A phenylalanine juts from a helix of the DUF3263 domain-containing protein of Corynebacterium nuruki, and four side chains of a starting nanobody gather around its ring. Glutamates lie to one side of it, leucines and arginines to the other.

The target: MVDLTDRERAMLEFEHAWWHTEGAKEEEIRRRFGVEPVRYFQQLNRLIERPEAAAADPVLVRTLLARRDDA

The starting nanobody: QVQLQESGGGLVQAGGSLRLSCAASGRGFSGYSMGWFRKAPGKEREFVAAIFSSSGRIYYADSVKGRFAFSRDNAKNTVYLQMNSLKPEDTAVYYCVALRFASGGGYYVISKEYWGQGTQVTVSS

Computed backbone of the complex, before any changes:
Amino acid sequence: MVDLTDRERAMLEFEHAWWHTEGAKEEEIRRRFGVEPVRYFQQLNRLIERPEAAAADPVLVRTLLARRDDA
Amino acid sequence: QVQLQESGGGLVQAGGSLRLSCAASGRGFSGYSMGWFRKAPGKEREFVAAIFSSSGRIYYADSVKGRFAFSRDNAKNTVYLQMNSLKPEDTAVYYCVALRFASGGGYYVISKEYWGQGTQVTVSS
């Protein structure tokens, strides 16, 4: 069991922000995390499956999983 | 579901060009974000280029900017990667990816991720 890294915690905090457009979020992802937006969202998808993420932010993680599974 | 088939790979000399195609089949192609990744032996899979359907923005890895051009033909459910000025370090299996995002209540997350089988690109010196 490995605790969340500072980057992973920052990703969860970042997901609480509100964005006017998806494009604005994409550009801030590049600026803040130094990663291409596709990679960020793939990393987020793996992160929210980890028990450590659910423990750190249970409401956010439950909400993202519900949105993902409500296809 | 979406099924993806890459084509256009092959052997090319350094400095040459190739055009990769990725044809999508199945229901619901519209609204998918599309991208290209590559995997060289002994290396992790690397982002190459993508278009986000929501923003319309195209992103390139720094290593390919100015040499590769991504395009999309929605009428044909196909995306392309024009690869110019190829280098030996571009040698890899190139994969097409289709991503569907789910959103609501201010949340935005990948709900579906589909990958093609890959096409080999080999650049000789």

None of these binders has been made or assayed, so every structure and binding effect here is computed. Nanobody numbering is sequential along the chain.

That central ring is the target's Phe41. The nanobody's CDR2 loop faces target Glu26 and Glu27, its framework covers Val38 and Arg39, and CDR3 reaches toward Arg67 and Arg68. Edits are always to the nanobody, and the contact partners named are the target's. Each trial is compared with the reference, the best design so far, beginning with the starting sequence.

## Trial 1: Ser103 and Ile110

What do Ser103Tyr and Ile110Asn do in CDR3? Ser103 only grazes Arg67, while Ile110 rests against Phe41 and Gln42. Predicted affinity falls sharply, and the variant has no reliable pose. Putting a polar amide beside Phe41 may be costly, though the bulky tyrosine could also be responsible.

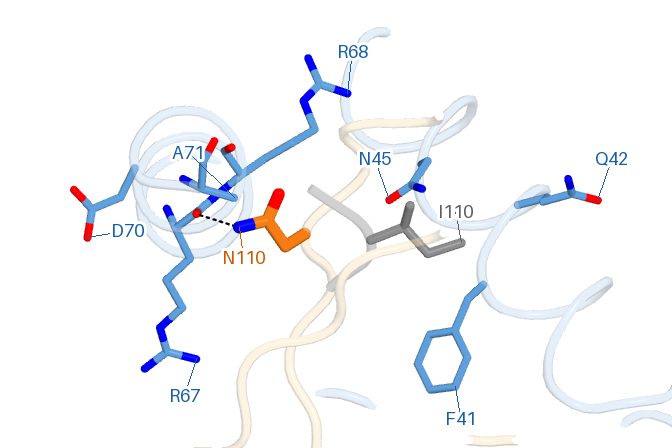
Ile110Asn near Phe41 and Gln42, with the old side chain in gray, the new one in orange and target residues in blue. Throughout, dashed lines are the polar contacts of just the one model drawn; a bond that most other predictions lack is treated as absent in the text.

## Trial 2: Tyr59 and Lys112

How do Tyr59Val and Lys112Met fare together? Tyr59, in CDR2, hydrogen-bonds to Glu26 and lies against Arg30 and Pro37; Lys112, in CDR3, has no lasting partner. The calculation strongly disfavors the pair and cannot place the binder with confidence. Valine lacks tyrosine's reach and hydroxyl, making it the likelier cause.

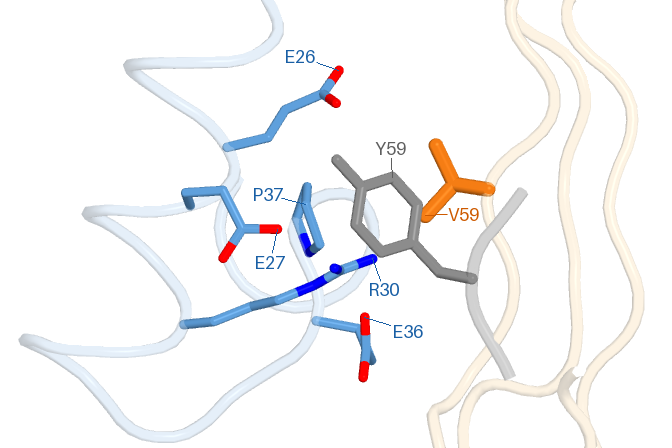
Tyr59Val with target Glu26, Arg30 and Pro37.

## Trial 3: Val109

What happens with Val109Trp? This CDR3 valine sits against Arg67 and Arg68. The edit is predicted to be highly deleterious. No dependable pose emerges, perhaps because a rigid double ring is too large for the space.

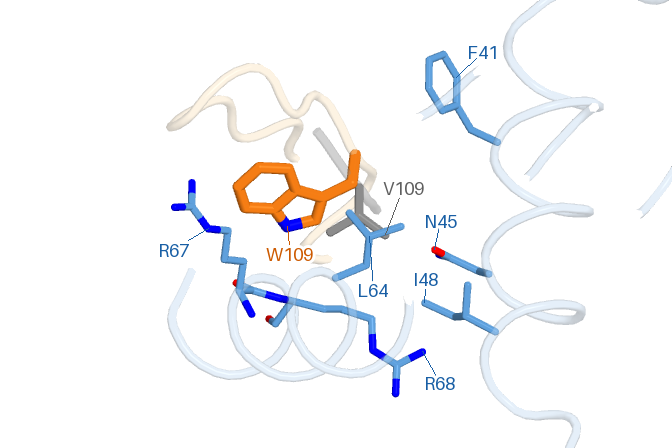
Val109Trp among target Leu64, Arg67 and Arg68.

## Trial 4: Gly104

What does Gly104Leu do to CDR3? The glycine hydrogen-bonds to Arg67 through its backbone. Predicted affinity is far lower, and the binding mode becomes uncertain. Glycine allows backbone angles that other residues resist, and the loop may need that freedom.

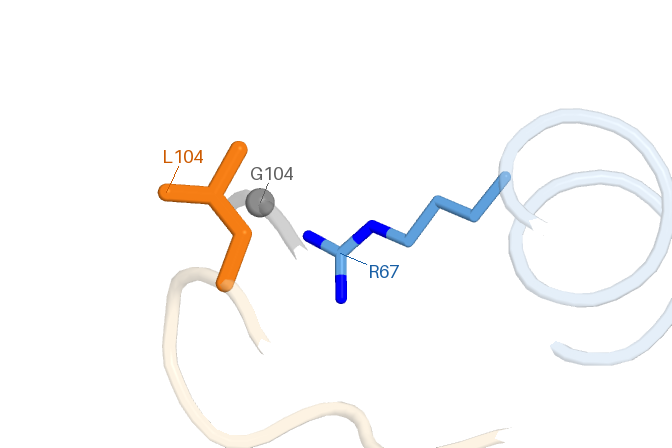
Gly104Leu beside target Arg67.

## Trial 5: Tyr59 and Ile110

How does the interface respond to Tyr59Phe with Ile110Asp? The tyrosine bonds to Glu26, and the isoleucine covers Phe41 and Gln42. The pair is heavily disfavored by the calculation, with no trustworthy pose. Phenylalanine cannot make the hydrogen bond, and aspartate brings charge to a greasy contact; either could explain the result.

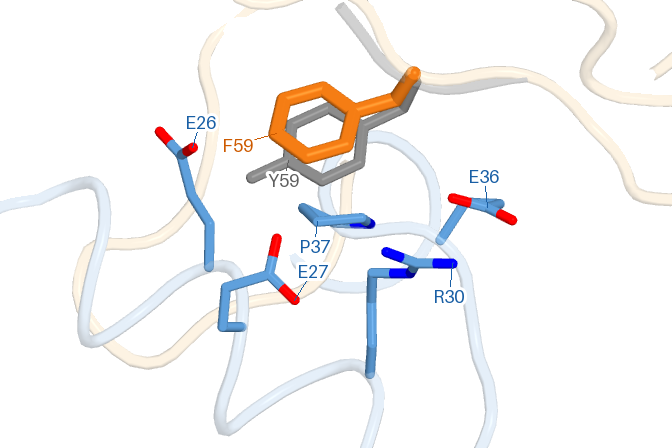
Tyr59Phe, laid onto the reference pose, near target Glu26, Arg30 and Pro37.

## Trial 6: Gly106

What comes of Gly106Trp? This CDR3 glycine makes no steady contact with the target. Predicted affinity drops steeply, and the complex cannot be modelled reliably. The original contacts offer no explanation, though a side chain here may disturb the loop's shape.

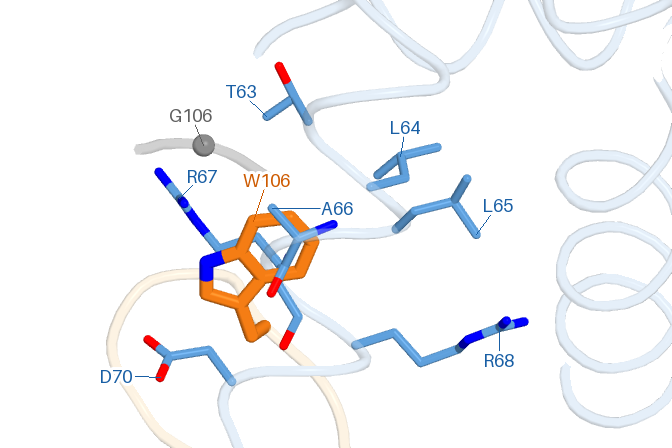
Gly106Trp, laid onto the reference pose, near target Thr63, Leu64 and Arg67.

## Trial 7: Tyr59 and Glu113

What is the effect of Tyr59Arg plus Glu113Tyr? Tyr59 spans Glu26, Arg30 and Pro37, and Glu113 in CDR3 hydrogen-bonds to Gln42. The combination is predicted to be severely deleterious and leaves the pose unresolved. Arginine might suit Glu26 yet repel Arg30. Valine, phenylalanine and arginine at 59 all accompany large losses, which suggests a need for both ring and hydroxyl, though none is tested alone.

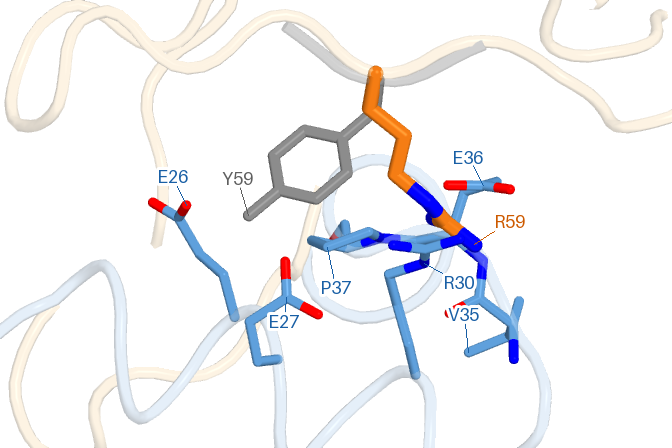
Tyr59Arg, laid onto the reference pose, near target Glu26 and Arg30.

## Trial 8: Gly104 and Tyr108

What if Gly104Leu is joined by Tyr108Phe? Gly104 makes its backbone bond to Arg67, and Tyr108, also in CDR3, leans on Phe41. Predicted affinity is much lower. Leu104 touches Arg67 without the hydrogen bond, Phe108 keeps Phe41 and adds Glu22, and the binder's Ser111 reaches Ala71. Since Gly104Leu is damaging alone, it probably drives this loss too.

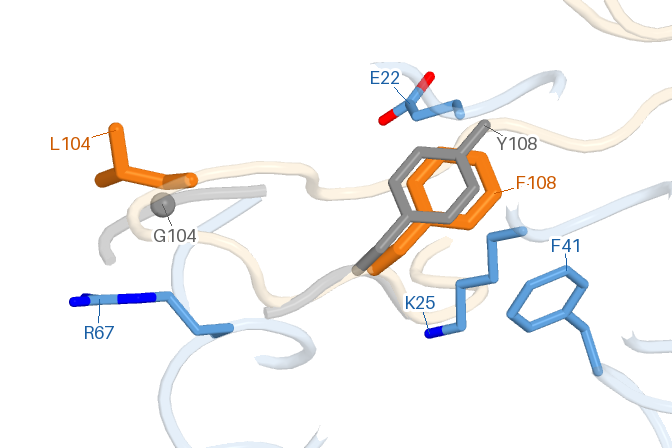
Tyr108Phe and Gly104Leu with target Glu22, Phe41 and Arg67.

## Trial 9: Arg57

How does Arg57Lys compare? This CDR2 arginine forms a salt bridge with Glu27, hydrogen-bonds to the Gly23 backbone and packs against both. The edit is predicted to be roughly neutral, and the reference stays. Lysine gives up Gly23 but keeps the salt bridge, while the binder's Tyr59 gains contact with Glu27. Positive charge seems to be the main requirement.

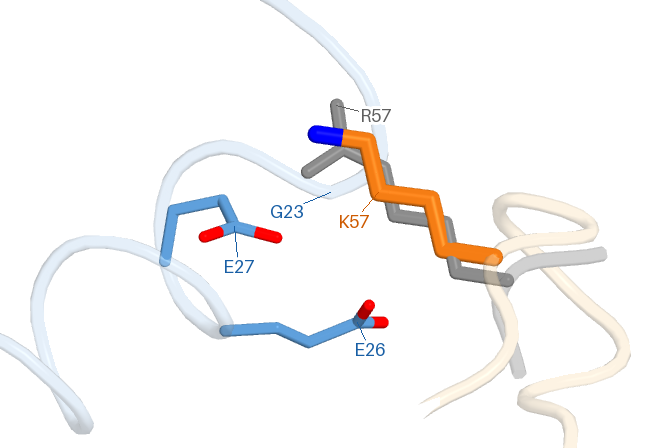
Arg57Lys with target Gly23 and Glu27.

## Trial 10: Arg57

And what about Arg57Trp, at the same position facing Gly23 and Glu27? Predicted affinity decreases. Tryptophan still lies against both residues, but forms neither the salt bridge nor the hydrogen bond. Taken with the lysine result, this suggests that packing cannot substitute for charge here.

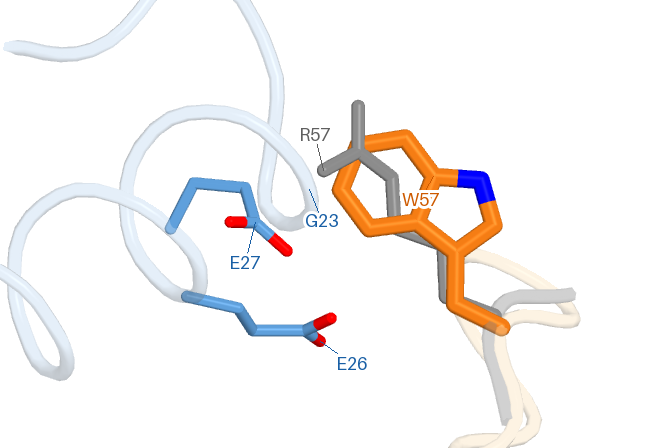
Arg57Trp with target Gly23 and Glu27.

## Trial 11: Ser55 and Ser111

What follows from Ser55Thr and Ser111Asn? Ser55, in CDR2, hydrogen-bonds to Glu26, and Ser111, in CDR3, rests on Arg68. The calculation disfavors the pair by a wide margin. Thr55 touches Glu22 and loses the Glu26 bond, while Asn111 only brushes Arg68 and Ala71. Both sites may prefer a small residue, but their effects cannot be separated.

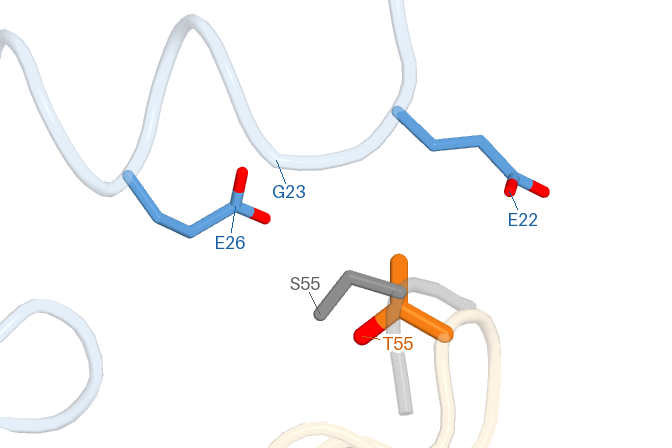
Ser55Thr near target Glu22 and Glu26.

## Trial 12: Gly106

What does Gly106Ala do, adding one methyl group to a residue with no steady partner? Predicted affinity is lower. Alanine reaches Trp18, but the binder's Gly104 loses its bond to Arg67. As with tryptophan here, a side chain may push the loop out of its preferred shape.

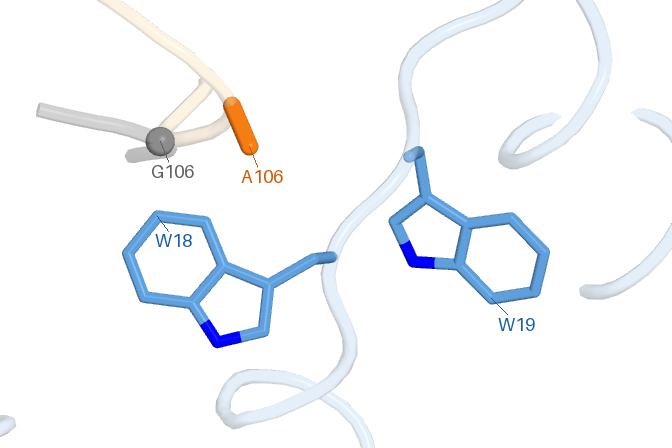
Gly106Ala near target Trp18 and Trp19.

## Trial 13: Phe101 and Tyr108

How do Phe101Trp and Tyr108Phe behave together? Both original CDR3 rings press on Phe41. The pair is predicted to be strongly deleterious, and no convincing pose is found. The larger tryptophan may crowd the cluster around Phe41, although this trial does not isolate it.

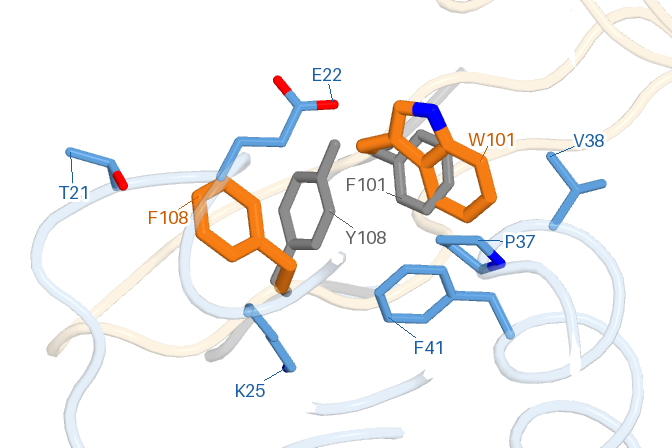
Tyr108Phe and Phe101Trp around target Phe41.

## Trial 14: Ser55

What does Ser55Lys make of the serine's hydrogen bond to Glu26? The edit is disfavored by the calculation. Despite the glutamates nearby, lysine finds no steady partner, and the binder's Arg57 loses its bond to Gly23. Threonine also misses Glu26, so the fit seems to depend on serine's small, well-placed hydroxyl.

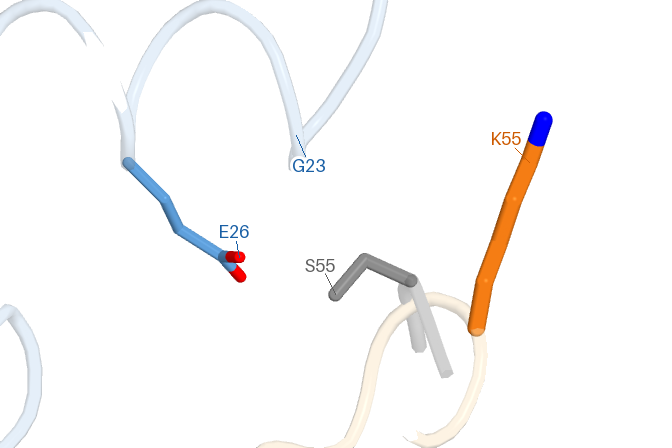
Ser55Lys near target Gly23 and Glu26.

## Trial 15: Tyr108 and Val109

What happens when Tyr108Phe is paired with Val109Ile? Tyr108 contacts Phe41, and Val109 contacts Arg67 and Arg68. Predicted affinity increases, and this variant becomes the reference. Both positions keep their partners; Phe108 adds Glu22, while Ile109 extends to Leu44 and Ile48. One extra carbon plausibly fills a hydrophobic hollow too tight for tryptophan, though the edits share the credit.

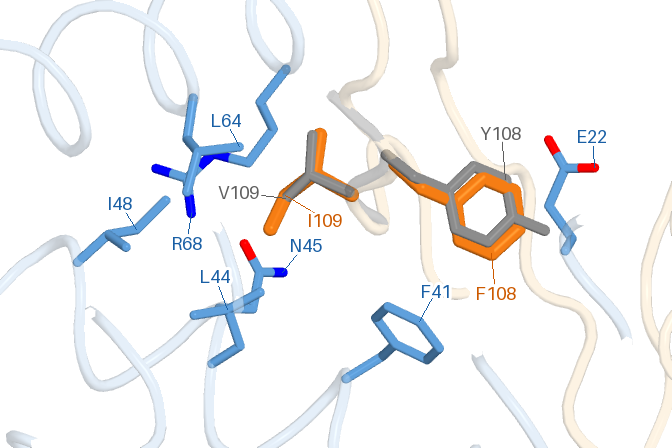
Val109Ile and Tyr108Phe with target Glu22, Phe41, Leu44 and Ile48.

## Trial 16: Phe52

How does Phe52Met fare in CDR2? The ring sits against Glu26, Pro37, Val38 and Phe41. The edit is predicted to be beneficial and is carried forward. Methionine keeps all four partners. The binder's Ser54 gains a hydrogen bond to Glu26, Tyr59 reaches Glu36, and Asp62 no longer sits near that like charge, though Phe108 leaves Glu22. A flexible side chain may let the loop settle more comfortably.

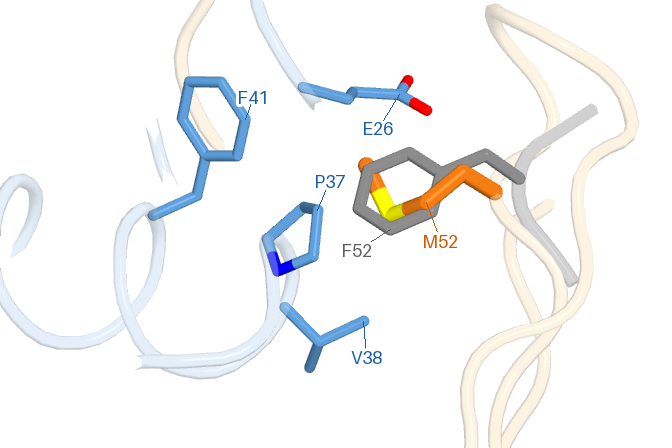
Phe52Met with target Glu26, Pro37, Val38 and Phe41.

## Trial 17: Gly31 and Phe108

What do Gly31Arg and Phe108Gln bring? Gly31, in CDR1, has no regular partner, while Phe108 lies on Phe41. Predicted affinity is higher, and both edits enter the reference. Gln108 still packs against Phe41, Arg31 makes no steady contact, and the binder's Ser55 now touches Glu22. These contacts do not clearly explain the gain, but position 108 apparently need not be aromatic.

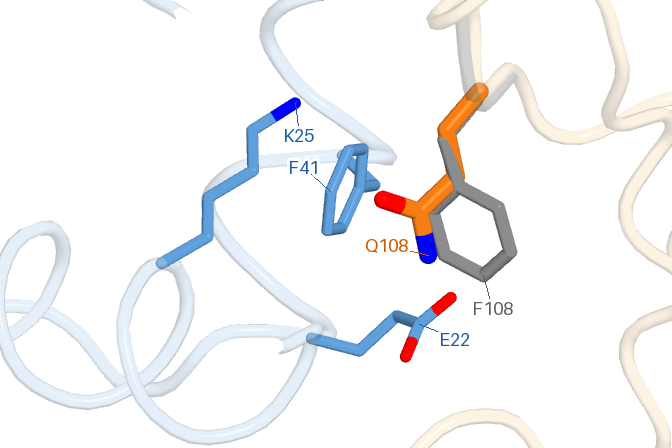
Phe108Gln with target Glu22, Lys25 and Phe41.

## Trial 18: Ile109 and Glu113

What is the result of Ile109Leu with Glu113Pro? Ile109 now touches Leu44, Asn45, Ile48, Arg67 and Arg68, whereas Glu113 only skims Gln42. Predicted affinity decreases greatly, no credible pose remains, and the reference is kept. Leucine's different branching may fit poorly, or proline may distort the base of CDR3.

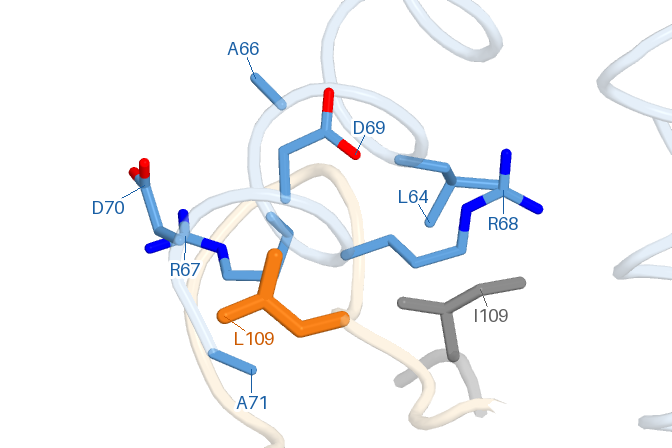
Ile109Leu, laid onto the reference pose, near target Leu64, Arg67 and Arg68.

## What this target wants

The best design comes from trial 17 and differs from the start by Gly31Arg, Phe52Met, Tyr108Gln and Val109Ile. Its predicted affinity is far higher, and its interface is modelled with confidence.

Its sequence: QVQLQESGGGLVQAGGSLRLSCAASGRGFSRYSMGWFRKAPGKEREFVAAIMSSSGRIYYADSVKGRFAFSRDNAKNTVYLQMNSLKPEDTAVYYCVALRFASGGGYQIISKEYWGQGTQVTVSS

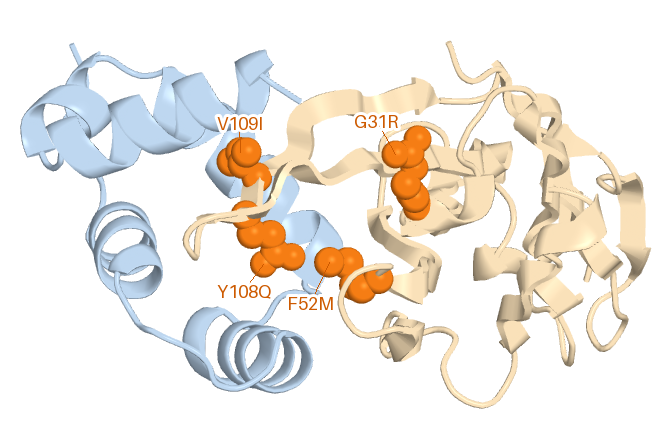
The final complex, with the target in pale blue, the binder in pale orange and side chains that differ from the start as orange spheres.

The predictions favor close, mostly nonpolar packing around target Phe41, supplied by the binder's Met52, Phe101 and Ile110, with glutamine accepted at 108. They favor a compact branched residue at 109, where isoleucine reaches target Leu44 and Ile48. The binder's Phe37, Phe47 and Leu99 cover target Val38, and Tyr107 lies on target Leu60, Thr63 and Leu64, though no trial varies these four.

On the acidic side, the predictions favor hydroxyls from the binder's Ser54, Ser55 and Tyr59 for target Glu26, and arginine or lysine at 57 for target Glu27. They disfavor replacing the glycines at 104 and 106, tryptophan at 57 or 109, and lysine at 55. On the weaker evidence of paired edits, they also argue against replacing Tyr59, enlarging Phe101 or making position 110 polar.